Designing a nanobody against a cupredoxin domain-containing protein

The target is a cupredoxin domain-containing protein from Caldilineaceae, or possibly one domain of it. The binding site consists mostly of loops, with a short helical stretch, and the binder is a 112-residue nanobody.

Target sequence: MMRALWCVAALALLLTGCSDSPGALTVAMKDMHFRQGEVHVRAGQQVTLRVVNEDGYAHAFDIDAFAIHRPLVAHETAEIIFTPEAAGQYTFYCGSPGHVAAGMTGLLIVEE

Starting nanobody: EVQLVESGGGLVQAGGSLRLSCVASGINISSYPIAWYRQPPGNERDWVATIFKDRTYYADSVKGRFTVSRDNAKNTLYLQMNSLEPEDTATYYCWDERNRIWGQGTLVTVSS

Residues are numbered sequentially along each chain, not by an antibody scheme. The target's loops supply Asp31, Met32, His33, Gly56, Tyr57, Ala58, Pro97 and Gly98, while His99, Ala101 and Ala102 are helical. The starting nanobody meets this site with its binding loops (CDR1, CDR2 and CDR3) and framework residue Trp47. All structures and effects on binding described here come from computation rather than experiment.

Variant 1. What happens when the binder's CDR1 takes the swap Pro33 to Met? Prediction: The variant comes out far behind the starting design. Proline rests against target Tyr57, but with methionine the model finds no reliable binding position. The longer side chain may not fit, or the loop may need proline's rigidity.

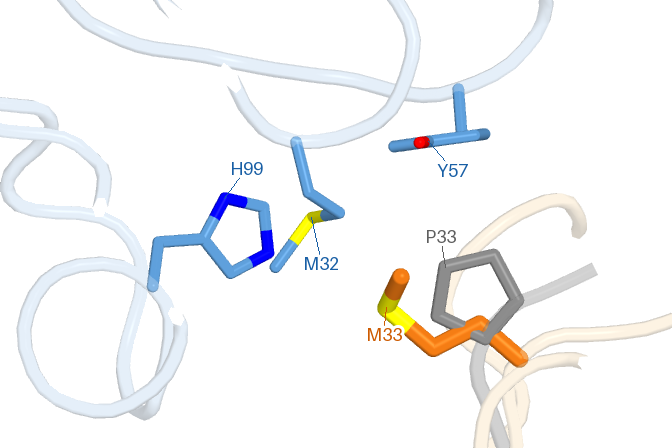
Binder Pro33 to Met, with the old side chain in gray, the new one in orange, and target Met32, Tyr57 and His99 in blue. Only one of the repeated predictions is pictured each time, with dashes for its possible hydrogen bonds; the discussion ignores those that don't recur across predictions.

Variant 2. How does the binder fare with its own Tyr57 swapped to Ala, in CDR2? Prediction: It outperforms the starting design in silico, and the swap is kept. Alanine lies against target Ala101 and Ala102, as tyrosine does. Elsewhere, binder Pro33 gains contact with target Met32, and binder Arg55 forms hydrogen bonds to target His33 and the Asp31 backbone. Removing the bulky ring probably lets the binder settle closer.

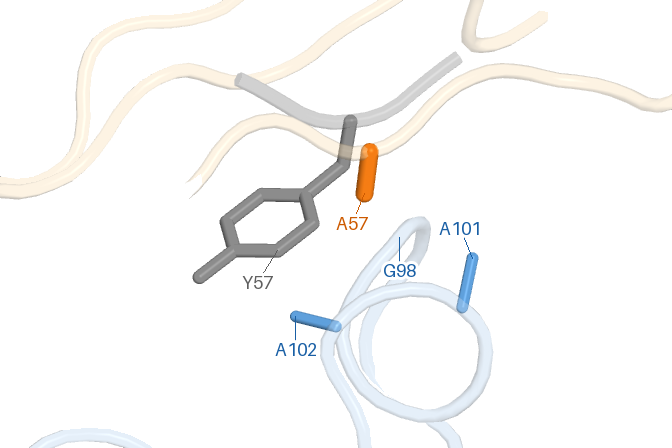
Binder Tyr57 to Ala, with target Gly98, Ala101 and Ala102.

Variant 3. What does Phe52 to Val do in CDR2? Prediction: Predicted affinity increases, making this the best design so far. Phenylalanine touches target Asp31 and Met32, whereas valine keeps only Met32, a suitable hydrophobic partner. Binder Lys53 now nestles against target Asp31, and binder Tyr32 against target Tyr57. Again, a smaller side chain seems to make room for its neighbours.

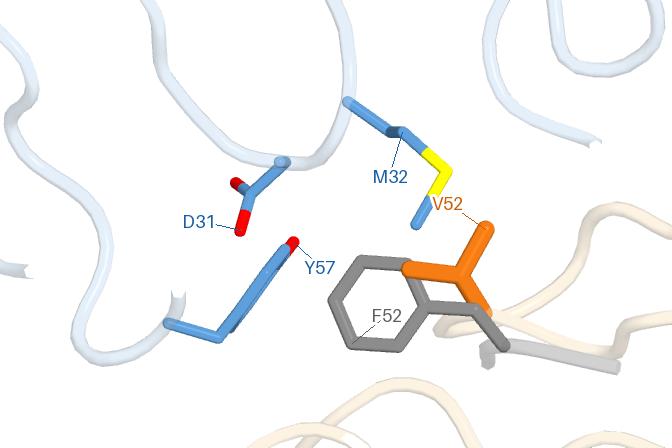
Binder Phe52 to Val, with target Asp31, Met32 and Tyr57.

Variant 4. What follows from Tyr32 to Asp in CDR1? Prediction: This variant comes out ahead, and Asp32 is carried forward with Val52 and Ala57. The binder's tyrosine leans on target Tyr57, while aspartate makes no lasting contact with the target. The contacts do not explain the gain.

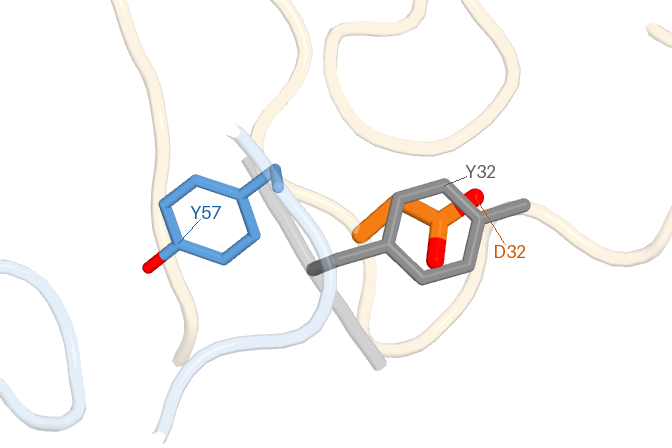
Binder Tyr32 to Asp, with target Tyr57.

Variant 5. How does Glu97 to Asp, in CDR3, compare with the best design so far? Prediction: Predicted affinity decreases sharply. Glutamate hydrogen-bonds to target His99 and lies against target Tyr57; aspartate yields no dependable model of the complex. The charge is the same but the chain is one carbon shorter, which suggests that reach matters.

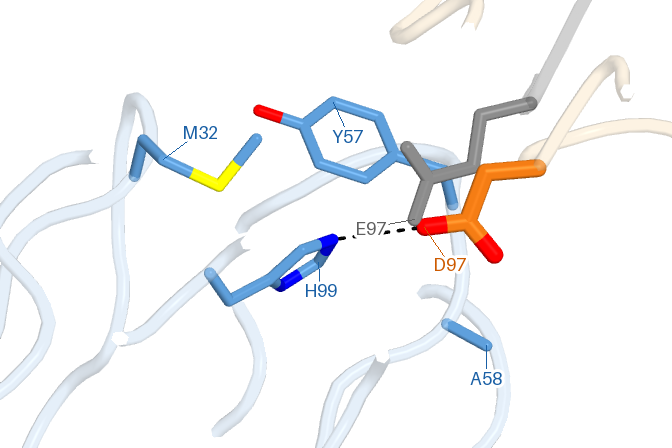
Binder Glu97 to Asp, with target Met32, Tyr57, Ala58 and His99.

Variant 6. What is the effect of Arg55 to Val in CDR2? Prediction: The variant underperforms in silico. Arginine hydrogen-bonds to the target backbone at Asp31 and Ala102, and to target His33, against which it also rests. Valine offers only nonpolar contact with Ala102. Binder Tyr37 also loses its packing against target Pro97, as does binder Lys53 against target Asp31. The missing hydrogen bonds are a likely cause.

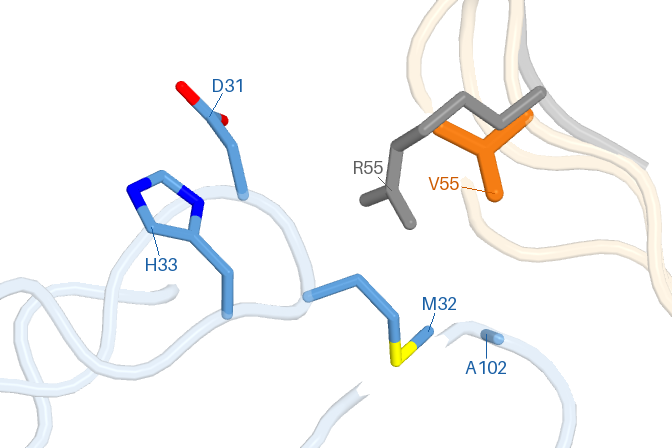
Binder Arg55 to Val, with target Asp31, Met32, His33 and Ala102.

Variant 7. What happens with Glu97 to His in CDR3? Prediction: It falls far behind the best design so far. Glutamate engages target His99 and Tyr57, but with histidine the binder cannot be placed with confidence. Although histidine can form hydrogen bonds, its ring lacks glutamate's shape and negative charge, and either may matter here.

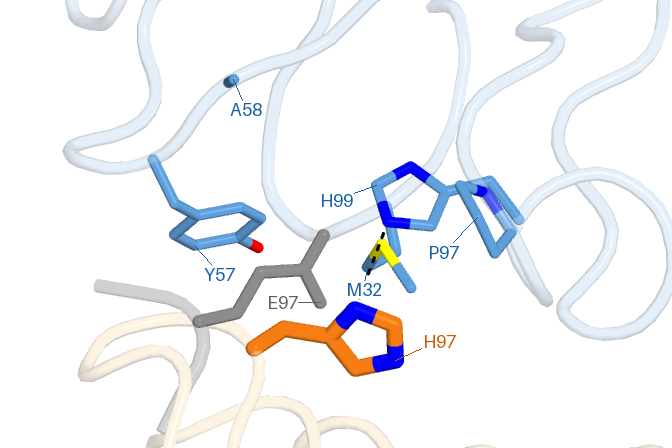
Binder Glu97 to His, with target Met32, Tyr57, Ala58, Pro97 and His99.

Variant 8. How does the binder respond to Ser31 to Asp in CDR1? Prediction: Predicted affinity is about the same, and serine stays. Neither side chain holds a stable contact with the target, so the added charge presumably has no partner there.

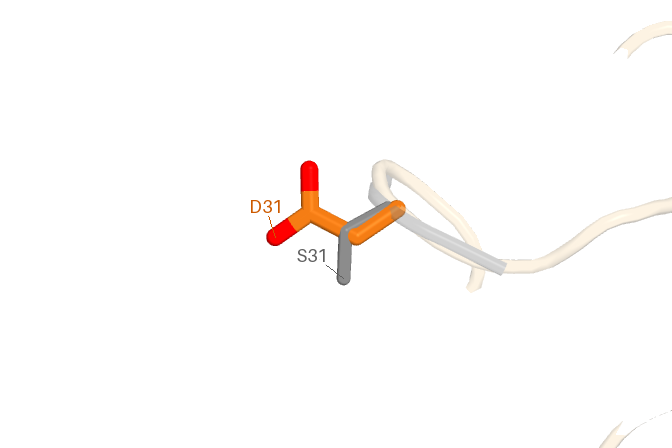
Binder Ser31 to Asp, with no target residue near enough to draw.

Variant 9. What does Asn28 to Thr do in the same loop? Prediction: The variant runs about level with the best design so far and is not adopted. Both polar residues lack persistent target contacts, consistent with a position outside the interface.

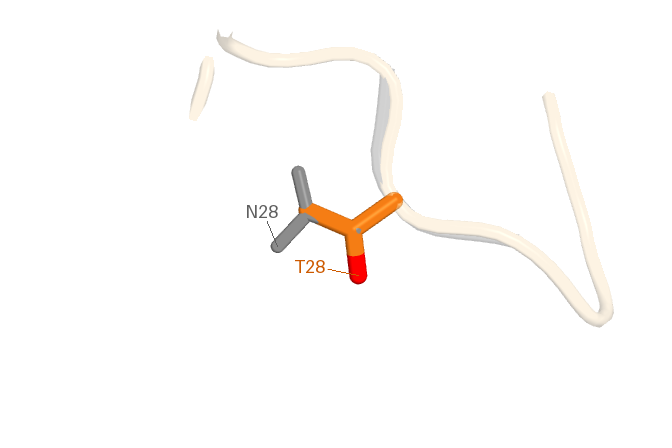
Binder Asn28 to Thr, with no target residue close enough to show.

Variant 10. How does Tyr58 to Leu fare in CDR2? Prediction: It performs much the same in silico, so tyrosine remains. Either residue only grazes target Ala101. Binder Thr50 picks up a contact with target Met32, without evident benefit.

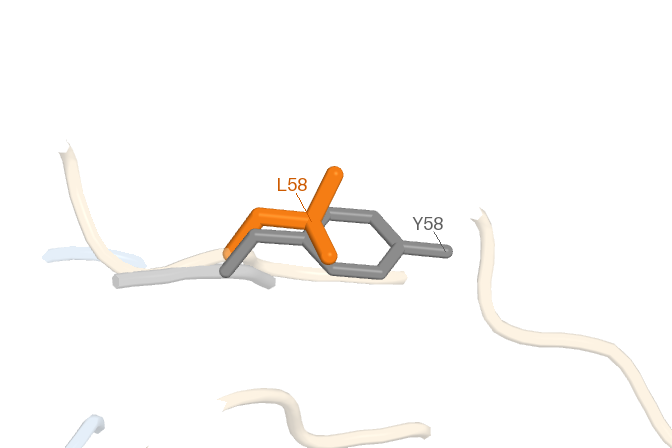
Binder Tyr58 to Leu, with no target residue within drawing range.

Variant 11. What about Tyr58 to Thr at that binder position? Prediction: Predicted affinity is essentially unchanged, and the swap is set aside. Threonine, like tyrosine, just brushes target Ala101. Aromatic, aliphatic and small polar side chains all fare alike, suggesting that this position contributes little.

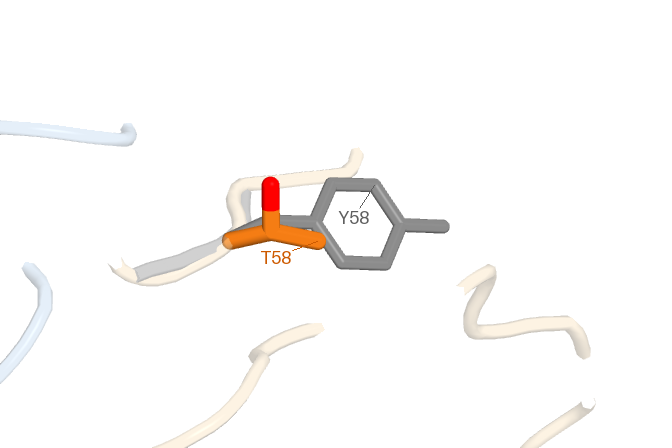
Binder Tyr58 to Thr, with no target residue near enough to appear.

Variant 12. What follows from Arg55 to His in CDR2? Prediction: The variant underperforms by a wide margin in silico. Arginine's hydrogen bonds give way to glancing contact with target Met32 and Ala102. Packing is also lost between binder Pro33 and target Met32, binder Lys53 and target Asp31, and binder Glu97 and target Tyr57. Arginine may therefore help to seat the other loops as well as its own.

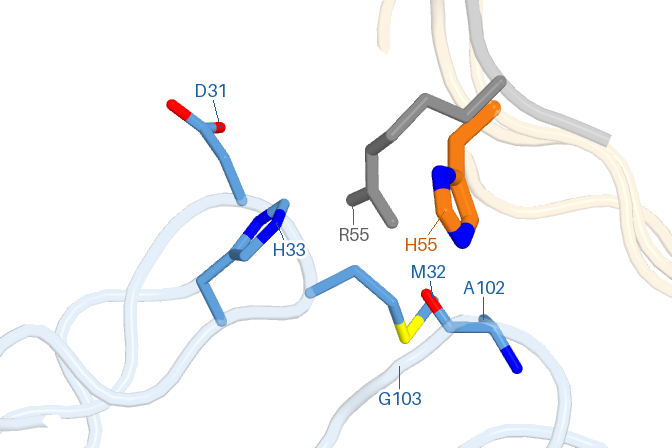
Binder Arg55 to His, with target Asp31, Met32, His33, Ala102 and Gly103.

Variant 13. What is the effect of Arg98 to Asn in CDR3? Prediction: There is a large decrease in predicted affinity. Arginine lies against target Gly56, while asparagine meets target Tyr57 instead, and binder Lys53 loses its packing against target Asp31. Glycine leaves the backbone exposed, and a long side chain may be better able to reach and cover it.

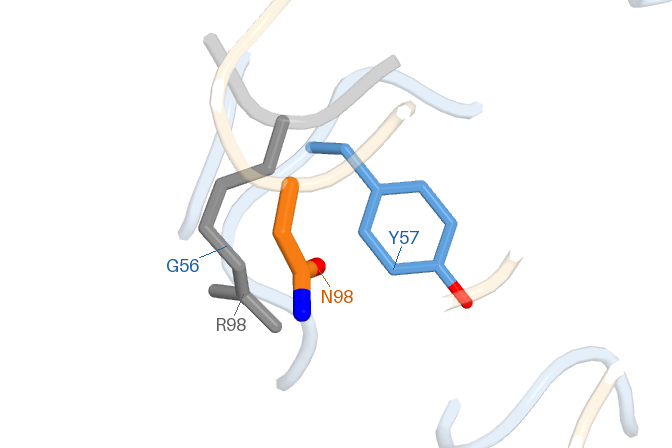
Binder Arg98 to Asn, with target Gly56 and Tyr57.

Variant 14. How does Arg55 to Lys, in CDR2, compare with the best design so far? Prediction: It comes out behind. Lysine keeps the positive charge but only skims target Asp31, Met32, His33 and Ala102, without arginine's hydrogen bonds. Its amine apparently cannot bridge these partners as the broad guanidinium group does.

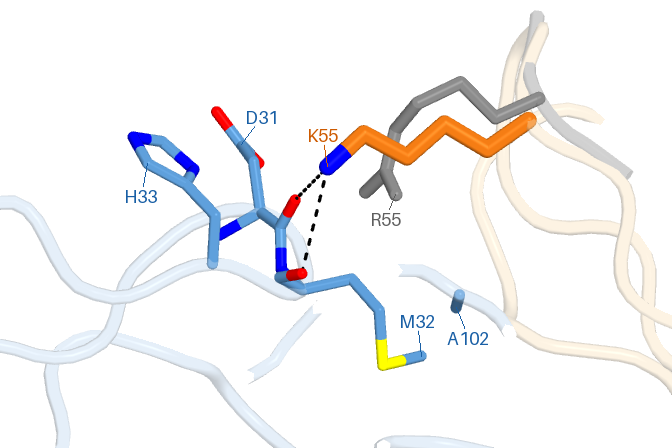
Binder Arg55 to Lys, with target Asp31, Met32, His33 and Ala102.

Variant 15. What does Arg55 to Asn do to the binder? Prediction: Predicted affinity decreases steeply. Asparagine touches target Ala102 and keeps the hydrogen bond to its backbone, but the bonds to target Asp31 and His33 disappear. Binder Lys53 and Glu97 also lose their packing against target Asp31 and Tyr57, respectively. The amide seems too short to span the site.

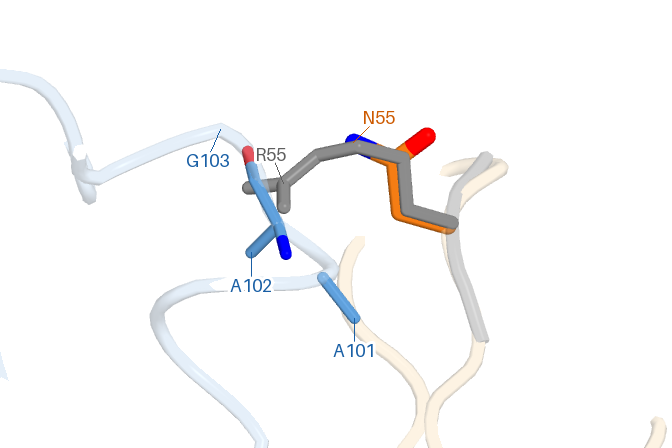
Binder Arg55 to Asn, with the old binder overlaid on the new pose, beside target Ala101, Ala102 and Gly103.

Variant 16. What happens with Pro33 to Gly in CDR1? Prediction: The variant lands far behind the best design so far. Proline fits against target Met32 and Tyr57, whereas glycine has no lasting target contact. Since methionine also fares poorly here, proline's compact ring, its hold on the backbone, or both probably matter.

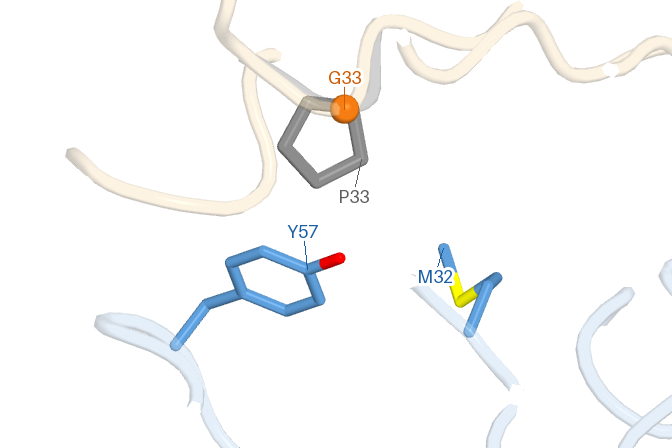
Binder Pro33 to Gly, with target Met32 and Tyr57.

Variant 17. How does the binder fare with Arg55 to Ser? Prediction: In silico, it greatly underperforms the best design so far. Serine keeps none of arginine's links to target Asp31, His33 and Ala102, and binder Glu97 no longer rests on target Tyr57. The small hydroxyl side chain presumably cannot reach across the gap.

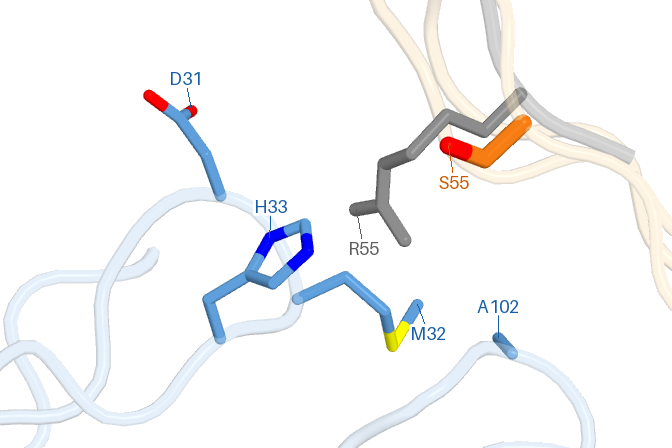
Binder Arg55 to Ser, with target Asp31, Met32, His33 and Ala102.

The best design overall is variant 4, which combines Tyr57 to Ala, Phe52 to Val and Tyr32 to Asp. It comes out far ahead of the starting nanobody in the prediction, and its interface is modelled with confidence.

Final nanobody: EVQLVESGGGLVQAGGSLRLSCVASGINISSDPIAWYRQPPGNERDWVATIVKDRTAYADSVKGRFTVSRDNAKNTLYLQMNSLEPEDTATYYCWDERNRIWGQGTLVTVSS

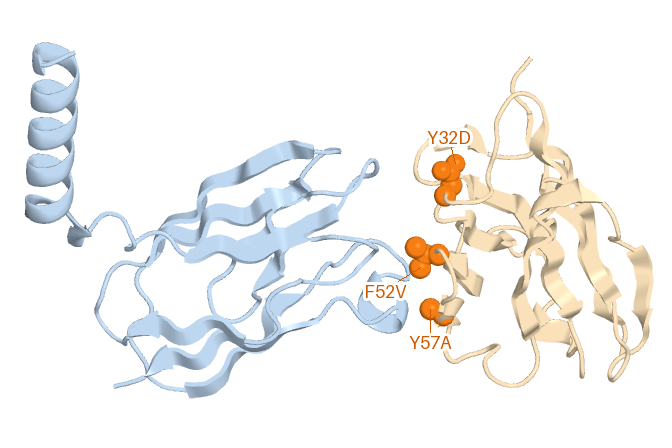
The whole final complex, with the target in pale blue, the binder in pale orange, and side chains that differ from the start as orange spheres.

What does this target want from a binder? The predictions favor long, charged side chains with the right reach and shape. Binder Arg55 ties target His33 to the target backbone at Asp31 and Ala102, and every replacement tried falls behind, though the contacts do not explain why valine costs less than histidine, asparagine or serine. In CDR3, Glu97 hydrogen-bonds to target His99 and lies against target Tyr57, while Arg98 covers target Gly56.

At the packing positions, the predictions favor compact nonpolar residues: binder Pro33 against target Met32 and Tyr57, binder Val52 against target Met32, and binder Ala57 against the target's helical Ala101 and Ala102. They also prefer Asp to Tyr at binder position 32, for no clear reason. The modelled interface further includes a salt bridge from binder Lys53 to target Asp31, and framework Tyr37 and Trp47 around target Pro97, although no variant tests these residues.

The predictions argue against aromatic bulk at binder positions 52 and 57, against replacing binder Pro33, and against shortening binder Arg55, Glu97 or Arg98; at 55 and 97, keeping the charge is not enough. The swaps tried at binder positions 28, 31 and 58 make little difference to predicted binding.